Antibody Fv design against a Pyrenophora DUF3253 domain-containing protein

The site on this Pyrenophora DUF3253 domain-containing protein posed a problem of mixed charge. Acidic and basic side chains sat close together on a largely helical surface, so a charged group placed to attract one risked repelling its neighbour. All structures and binding effects described here were computed, and none was measured.

Target sequence: MFLSNYFALPRRLGALASGDWLYAMALDDAQREVILRHADRLLSTRAWPKTICPSEIARALSRQELETLDASEWRDTMDAIRELVWEKRAAGEVEVMQKGQLVEAESLEHVRGPIRVRNIKK

Starting Fv: VH: EVQLEQSGAELMKPGASVKISCKATGYIFKNLFIEWIKQRPGHSLEWIGEIYPIRRIAYYNEKVKGKVTFTADASSNTAYMQLSSLTSEDSAVYYCARYGDKGSYWGQGTTLTVSS VL: DIELTQSPATLSVTPGDSVSLSCRASQSVNSNLHWYQQKSHESPRLLIKYATQSISGIPSRFSGSGSGTDFTLSINSVETEDFGVYFCQQTRDYPFTFGGGTKLDIK

A model of the two together, with the target as the first chain:
Amino acid sequence: MFLSNYFALPRRLGALASGDWLYAMALDDAQREVILRHADRLLSTRAWPKTICPSEIARALSRQELETLDASEWRDTMDAIRELVWEKRAAGEVEVMQKGQLVEAESLEHVRGPIRVRNIKK
Amino acid sequence: EVQLEQSGAELMKPGASVKISCKATGYIFKNLFIEWIKQRPGHSLEWIGEIYPIRRIAYYNEKVKGKVTFTADASSNTAYMQLSSLTSEDSAVYYCARYGDKGSYWGQGTTLTVSS
Amino acid sequence: DIELTQSPATLSVTPGDSVSLSCRASQSVNSNLHWYQQKSHESPRLLIKYATQSISGIPSRFSGSGSGTDFTLSINSVETEDFGVYFCQQTRDYPFTFGGGTKLDIK
């Protein structure tokens, strides 16, 4: 299986076709911390059952944080943010929704279109 | 709904250390960013930093590097701020606060007086 | 650090007057600007969040406007209970910073 983007080692074609990868999408600990800090703040302050858009996380990034993420502007961070949101879903921390319904897909690569996110009900 | 109750006033000598507590009631403590704010007499408010207990991580104003340490005890719903090597510049009222969808909640303040 | 400059430092008014308090940021804070009131010997109280958003329990005579670098807190028909110090705070970037405050005094 290819393209489970961050724990089922994604496939990209090349010399490592077995393990695959495009490690340009891999975040180090400092980069993850930047995204998680903003995600945690937005989610913890958004009253259930309201949701956030992943772009709210991206737009909260400062210029210094964008540099840490190797991004020229906030839109460049959207793929990484969607991956971390999906990771939080897999950990049972958040719900991912589309058009008011929970997303049932097993992997992010099968999710099309905008998503909404909220903390699991307290 | 949420209340933040801080420990009482402290009178300390220069060079000592002090630990101020902030106990949260009425909400799940570990899902809160707890803010710490300093206010010296006649001065504005100064953000010291914040702690997010669920990930056990703290963020500090660089101006307090080496002076302040945040900790939290999720079992008692209490956040702590320790100030070390106290000087007269540390004399102030210290607030803990949290920010939420419905507004902000502030502790009552803890007055610290550092004098010889 | 993002500096917030509040003006005027002191504003003396008669109850019933309408006033505007200014907060100017040294760089854009988008709408991540909040207004607080602090009365003598009390903790600050949030009046307006995210530049313009009202807070439940805060009188409607308080309103906020602005975005980016220039922000205004307006108080329509000041009441005696409104006297105190008003602070702006930005939460766009670390360290979160406060303005120096505007003291609202009775004339």

Numbering runs sequentially along each chain, not by an antibody scheme. Binder residues are labelled VH or VL, and unlabelled residues belong to the target.

In the starting model, VH Glu35 and VH Glu50 formed salt bridges with Arg41, while VH Arg55 paired with Glu33 and Asp40. Further along, VH Asp101 paired with Lys50, and VL Arg92 hydrogen-bonded to the backbone of Ala60 and Leu61.

The first mutant combined VH R55H and VL F96D, which greatly worsened predicted binding. VH Arg55 in CDR-H2 had lain against Leu36 and Asp40 besides making its salt bridges, and VL Phe96 in CDR-L3 had rested on Arg41. The mutant could not be placed reliably, so its contacts were unknown. Histidine, shorter and mostly neutral, was probably a poor partner for the target's acids.

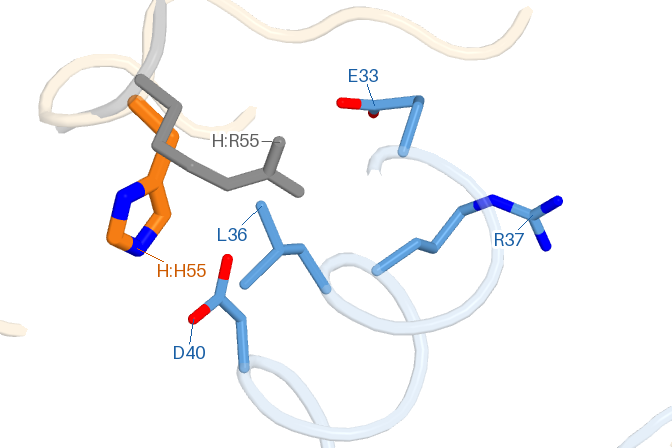
VH R55H overlaid on the parent pose near Glu33, Leu36, Arg37 and Asp40, with the old side chain gray, the new one orange and target residues blue. Throughout, dashed lines are the polar contacts of just the one model drawn; only those that persist from model to model count as bonds in the text.

Following VH Y59F and VH G100P, the binder was predicted to bind far less tightly, with no dependable pose. Phenylalanine lacked the hydroxyl of VH Tyr59, a CDR-H2 residue that had hydrogen-bonded to Glu33. Proline may also have distorted CDR-H3, where VH Gly100 had grazed Thr45.

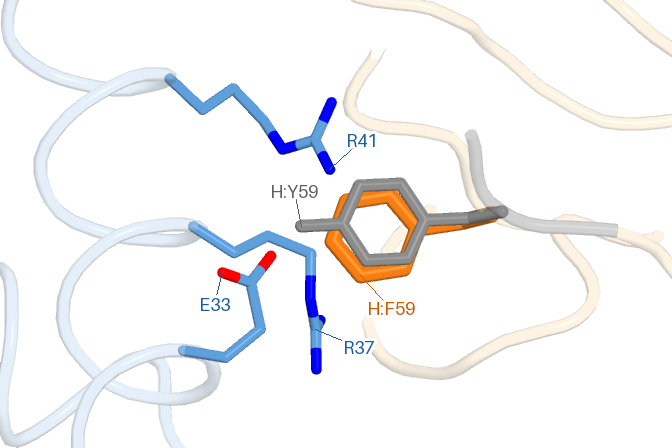
VH Y59F overlaid on the parent pose, with Glu33, Arg37 and Arg41.

VH R55Y with VL Y94W yielded a binder expected to grip much less firmly than the parent sequence. Its placement was uncertain, but tyrosine could not supply the charge that had paired with Glu33 and Asp40. Tryptophan may also have been too bulky where VL Tyr94, in CDR-L3, had lain against Arg37 and hydrogen-bonded to Arg41.

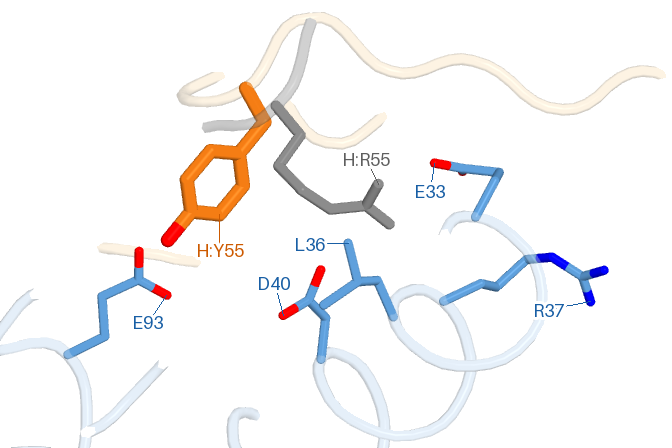
VH R55Y overlaid on the parent pose, with Glu33, Leu36, Arg37 and Asp40.

The modelled interaction of the VH F33E, VL N30Q mutant lost much of the parent's strength, and no clear pose emerged. VH Phe33 in CDR-H1 had covered Asp40 and Arg41, whereas VL Asn30 in CDR-L1 had made no lasting contact. Replacing the ring with an acid beside Asp40 seemed the likelier cause, though neither mutation was tested alone.

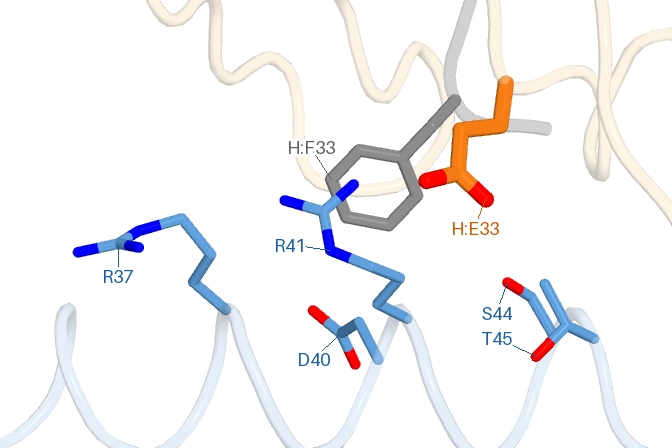
VH F33E overlaid on the parent pose, with Arg37, Asp40, Arg41, Ser44 and Thr45.

Next came VH L32N and VH K102E, which improved predicted binding. Neither original residue had touched the target consistently, and the replacements only brushed it, VH Asn32 at Ser44 and VH Glu102 at Ala47. However, VH Asp101 gained packing against Arg46 and a hydrogen bond to the Ala47 backbone, and VL Tyr94 gained a hydrogen bond to Arg37. The benefit may have been indirect, with a more acidic CDR-H3 settling against the loop bearing Arg46 and Lys50. Both mutations entered the parent sequence.

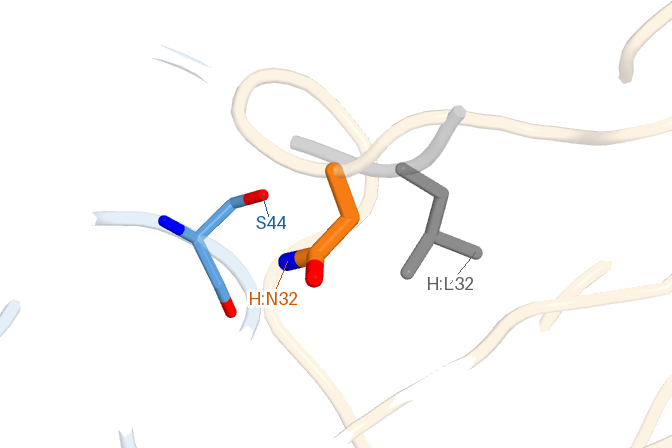
VH L32N, shown with Ser44.

Following VH R55Q and VH I57V, predicted binding was far weaker and the pose was unresolved. Glutamine could hydrogen-bond but could not replace the salt bridges to Glu33 and Asp40. Valine also shortened the CDR-H2 side chain that had leaned on Glu33, so both mutations plausibly loosened the same patch.

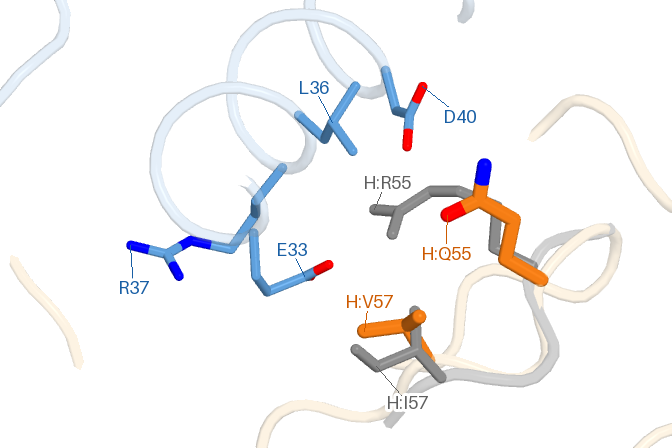
VH R55Q and VH I57V overlaid on the parent pose, with Glu33, Leu36, Arg37 and Asp40.

VH Y52R with VL Y94R gave a far weaker computed grip and no trustworthy pose. VH Tyr52 in CDR-H2 had rested on Asp40, and VL Tyr94 had hydrogen-bonded to Arg37 and Arg41. An arginine facing those target arginines probably met repulsion, although the loss of either ring could have contributed.

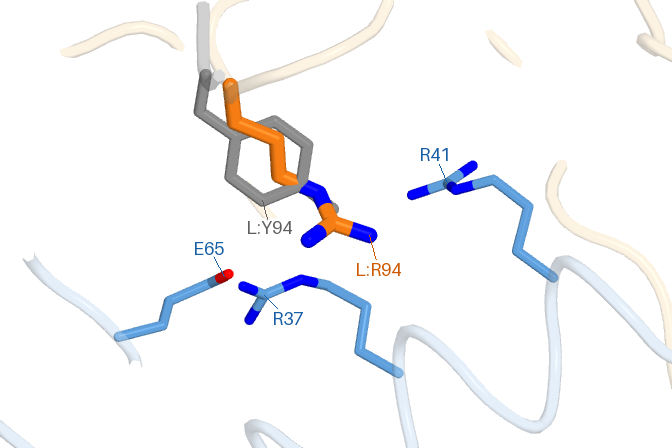
VL Y94R overlaid on the parent pose, with Arg37, Arg41 and Glu65.

The interaction made by the VH Y52H, VH I57V mutant was predicted to fall far short of the parent's. The original side chains had pressed against Asp40 and Glu33, respectively. Smaller replacements may have covered them less well, but there was no reliable structure to confirm this.

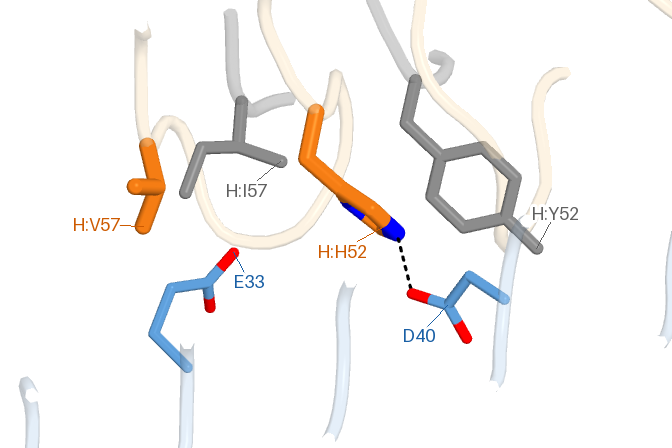
VH Y52H and VH I57V, shown with Glu33 and Asp40.

Another mutant paired VH F33N and VL F96T, which worsened predicted binding. VH Asn33 hydrogen-bonded to Ser44 instead of covering Asp40 and Arg41, and VL Thr96 scarcely reached Arg41. VH Tyr52 picked up contacts with Arg41 and Ser44, but VH Ile57 lost Glu33, VL Tyr94 lost its hydrogen bond to Arg37, and VH Arg55 approached the similarly charged Lys88. The new contacts apparently did not repay these costs.

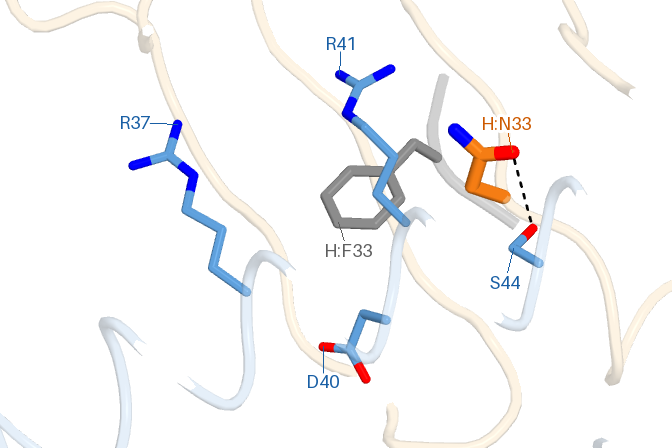
VH F33N, shown with Arg37, Asp40, Arg41 and Ser44.

Following VH Y52D and VH G100P, the binder was expected to hold far less tightly and could not be positioned with confidence. Aspartate put a negative charge where a ring had met Asp40, and proline again restricted the backbone near Thr45. Either could have explained the loss.

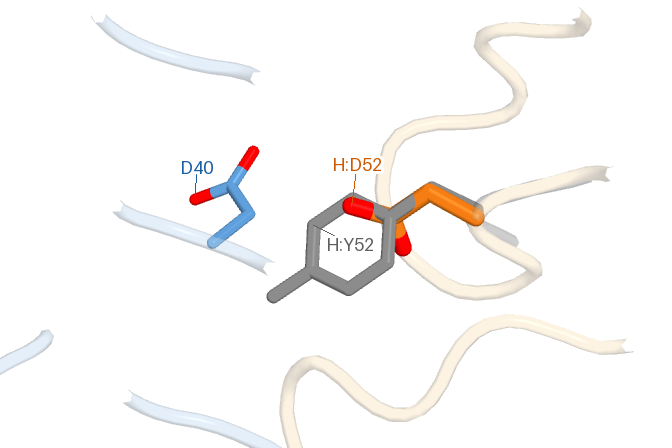
VH Y52D overlaid on the parent pose, with Asp40.

VH R55N with VH G100N yielded a much weaker predicted grip, with no settled pose. The short, neutral VH Asn55 could not reproduce the salt bridges to Glu33 and Asp40, a plausible cause. The effect of replacing the glycine beside Thr45 could not be separated in this mutant.

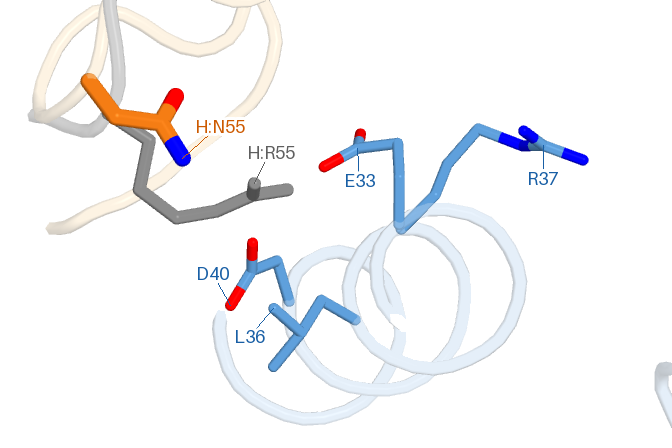
VH R55N overlaid on the parent pose, with Glu33, Leu36, Arg37 and Asp40.

The computed interaction of the VH R55N, VH Y59D mutant lost a great deal of strength, and its geometry was uncertain. The mutations removed both the arginine that had paired with Glu33 and the tyrosine that had hydrogen-bonded to it. The new aspartate may have repelled Glu33 as well.

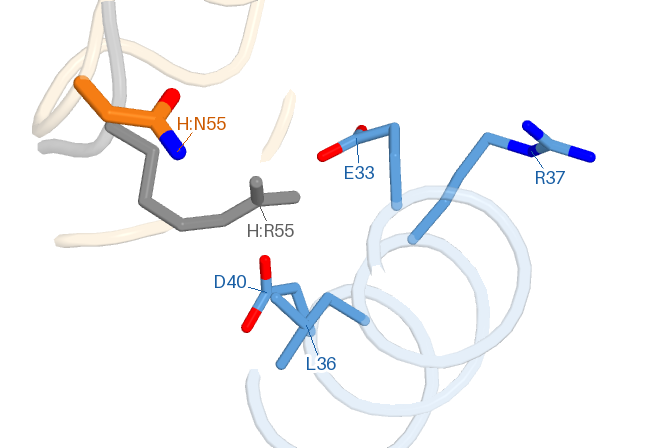
VH R55N superimposed on the parent pose, with Glu33, Leu36, Arg37 and Asp40.

Next came VH Y52F and VL F96A, which improved predicted binding. VH Phe52 still rested on Asp40, suggesting that the hydroxyl was dispensable. VL Ala96 gave up the contact with Arg41, while VH Glu50 gained a salt bridge to Arg37. Removing the VL ring may have let these charged groups rearrange, though neither mutation could be credited alone. Both joined the parent sequence.

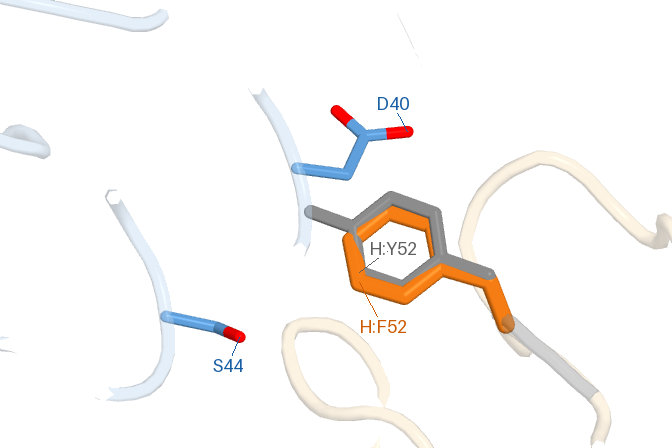
VH Y52F, shown with Asp40 and Ser44.

Following VH F52Y and VH Y59L, the binder was predicted to bind far less tightly and lacked a reliable pose. Tyrosine had been tolerated at VH position 52 in earlier parents, so suspicion fell on the leucine. It could neither hydrogen-bond to Glu33 nor lay a flat ring against Glu33 and Arg37, as VH Tyr59 had.

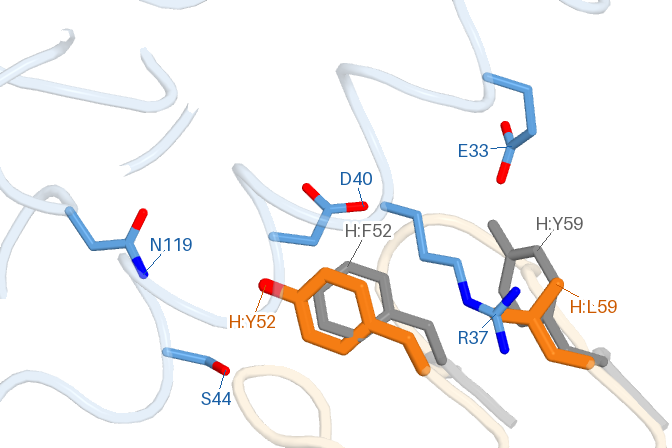
VH F52Y and VH Y59L overlaid on the parent pose, with Glu33, Arg37, Asp40, Ser44 and Asn119.

VH I28S with VH G100N yielded a binder predicted to grip more firmly than the parent sequence. VH Ser28 in CDR-H1 kept the contact with Lys122, and VH Asn100 packed against Thr45, which glycine had only grazed. VH Tyr99 gained packing and a hydrogen bond with Arg41, and VH Arg55 settled against Asp40, while VL Tyr94 lost its hydrogen bonds to Arg37 and Arg41. A better-seated CDR-H3 was a plausible explanation, and the result pointed to VH R55N as the cause of the earlier loss with VH G100N. Both mutations were kept.

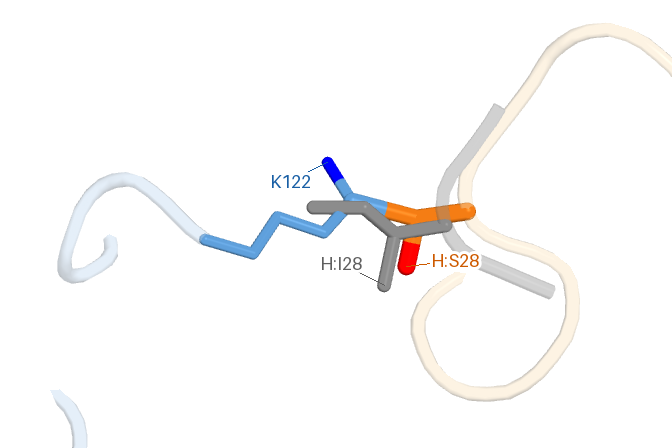
VH I28S, shown with Lys122.

This mutant was the best design overall, with far better predicted binding than the start and a confidently modelled interface. It carried VH I28S, L32N, Y52F, G100N and K102E, together with VL F96A.

Final Fv: VH: EVQLEQSGAELMKPGASVKISCKATGYSFKNNFIEWIKQRPGHSLEWIGEIFPIRRIAYYNEKVKGKVTFTADASSNTAYMQLSSLTSEDSAVYYCARYNDEGSYWGQGTTLTVSS VL: DIELTQSPATLSVTPGDSVSLSCRASQSVNSNLHWYQQKSHESPRLLIKYATQSISGIPSRFSGSGSGTDFTLSINSVETEDFGVYFCQQTRDYPATFGGGTKLDIK

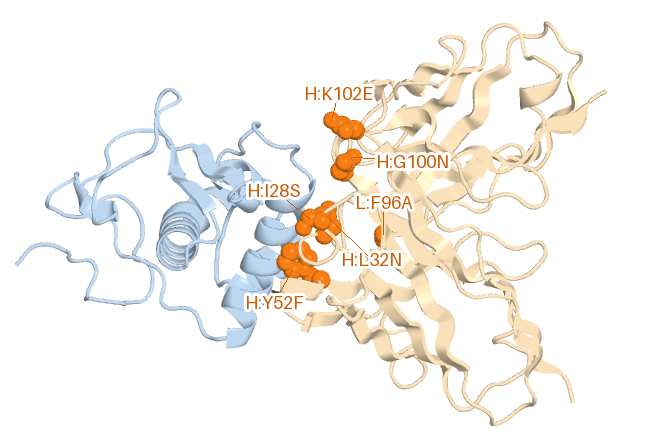
The final complex, with the target pale blue, the binder pale orange and side chains that differ from the start as orange spheres.

The predictions favored a binder that met the target's charges with opposite charges and laid aromatic rings alongside. That meant arginine at VH 55 for Glu33 and Asp40, phenylalanine at VH 33, phenylalanine or tyrosine at VH 52, and tyrosine at VH 59, with VH Ile57 and VL Tyr94 adding packing. VH Glu35 and VH Glu50 served the target's arginines, VH Tyr99 met Arg41, VH Asp101 held the Thr45 to Lys50 stretch, and VL Arg92 bound backbone, although none of these was tested by mutation. There was room for small or polar residues at VH 28, 32 and 100, glutamate at VH 102, and alanine at VL 96. Because mutations always came in pairs, the warnings remained inferences, but the predictions argued against replacing VH Arg55, putting acids at VH 33, 52 or 59, introducing proline at VH 100, or placing arginine or tryptophan at VL 94.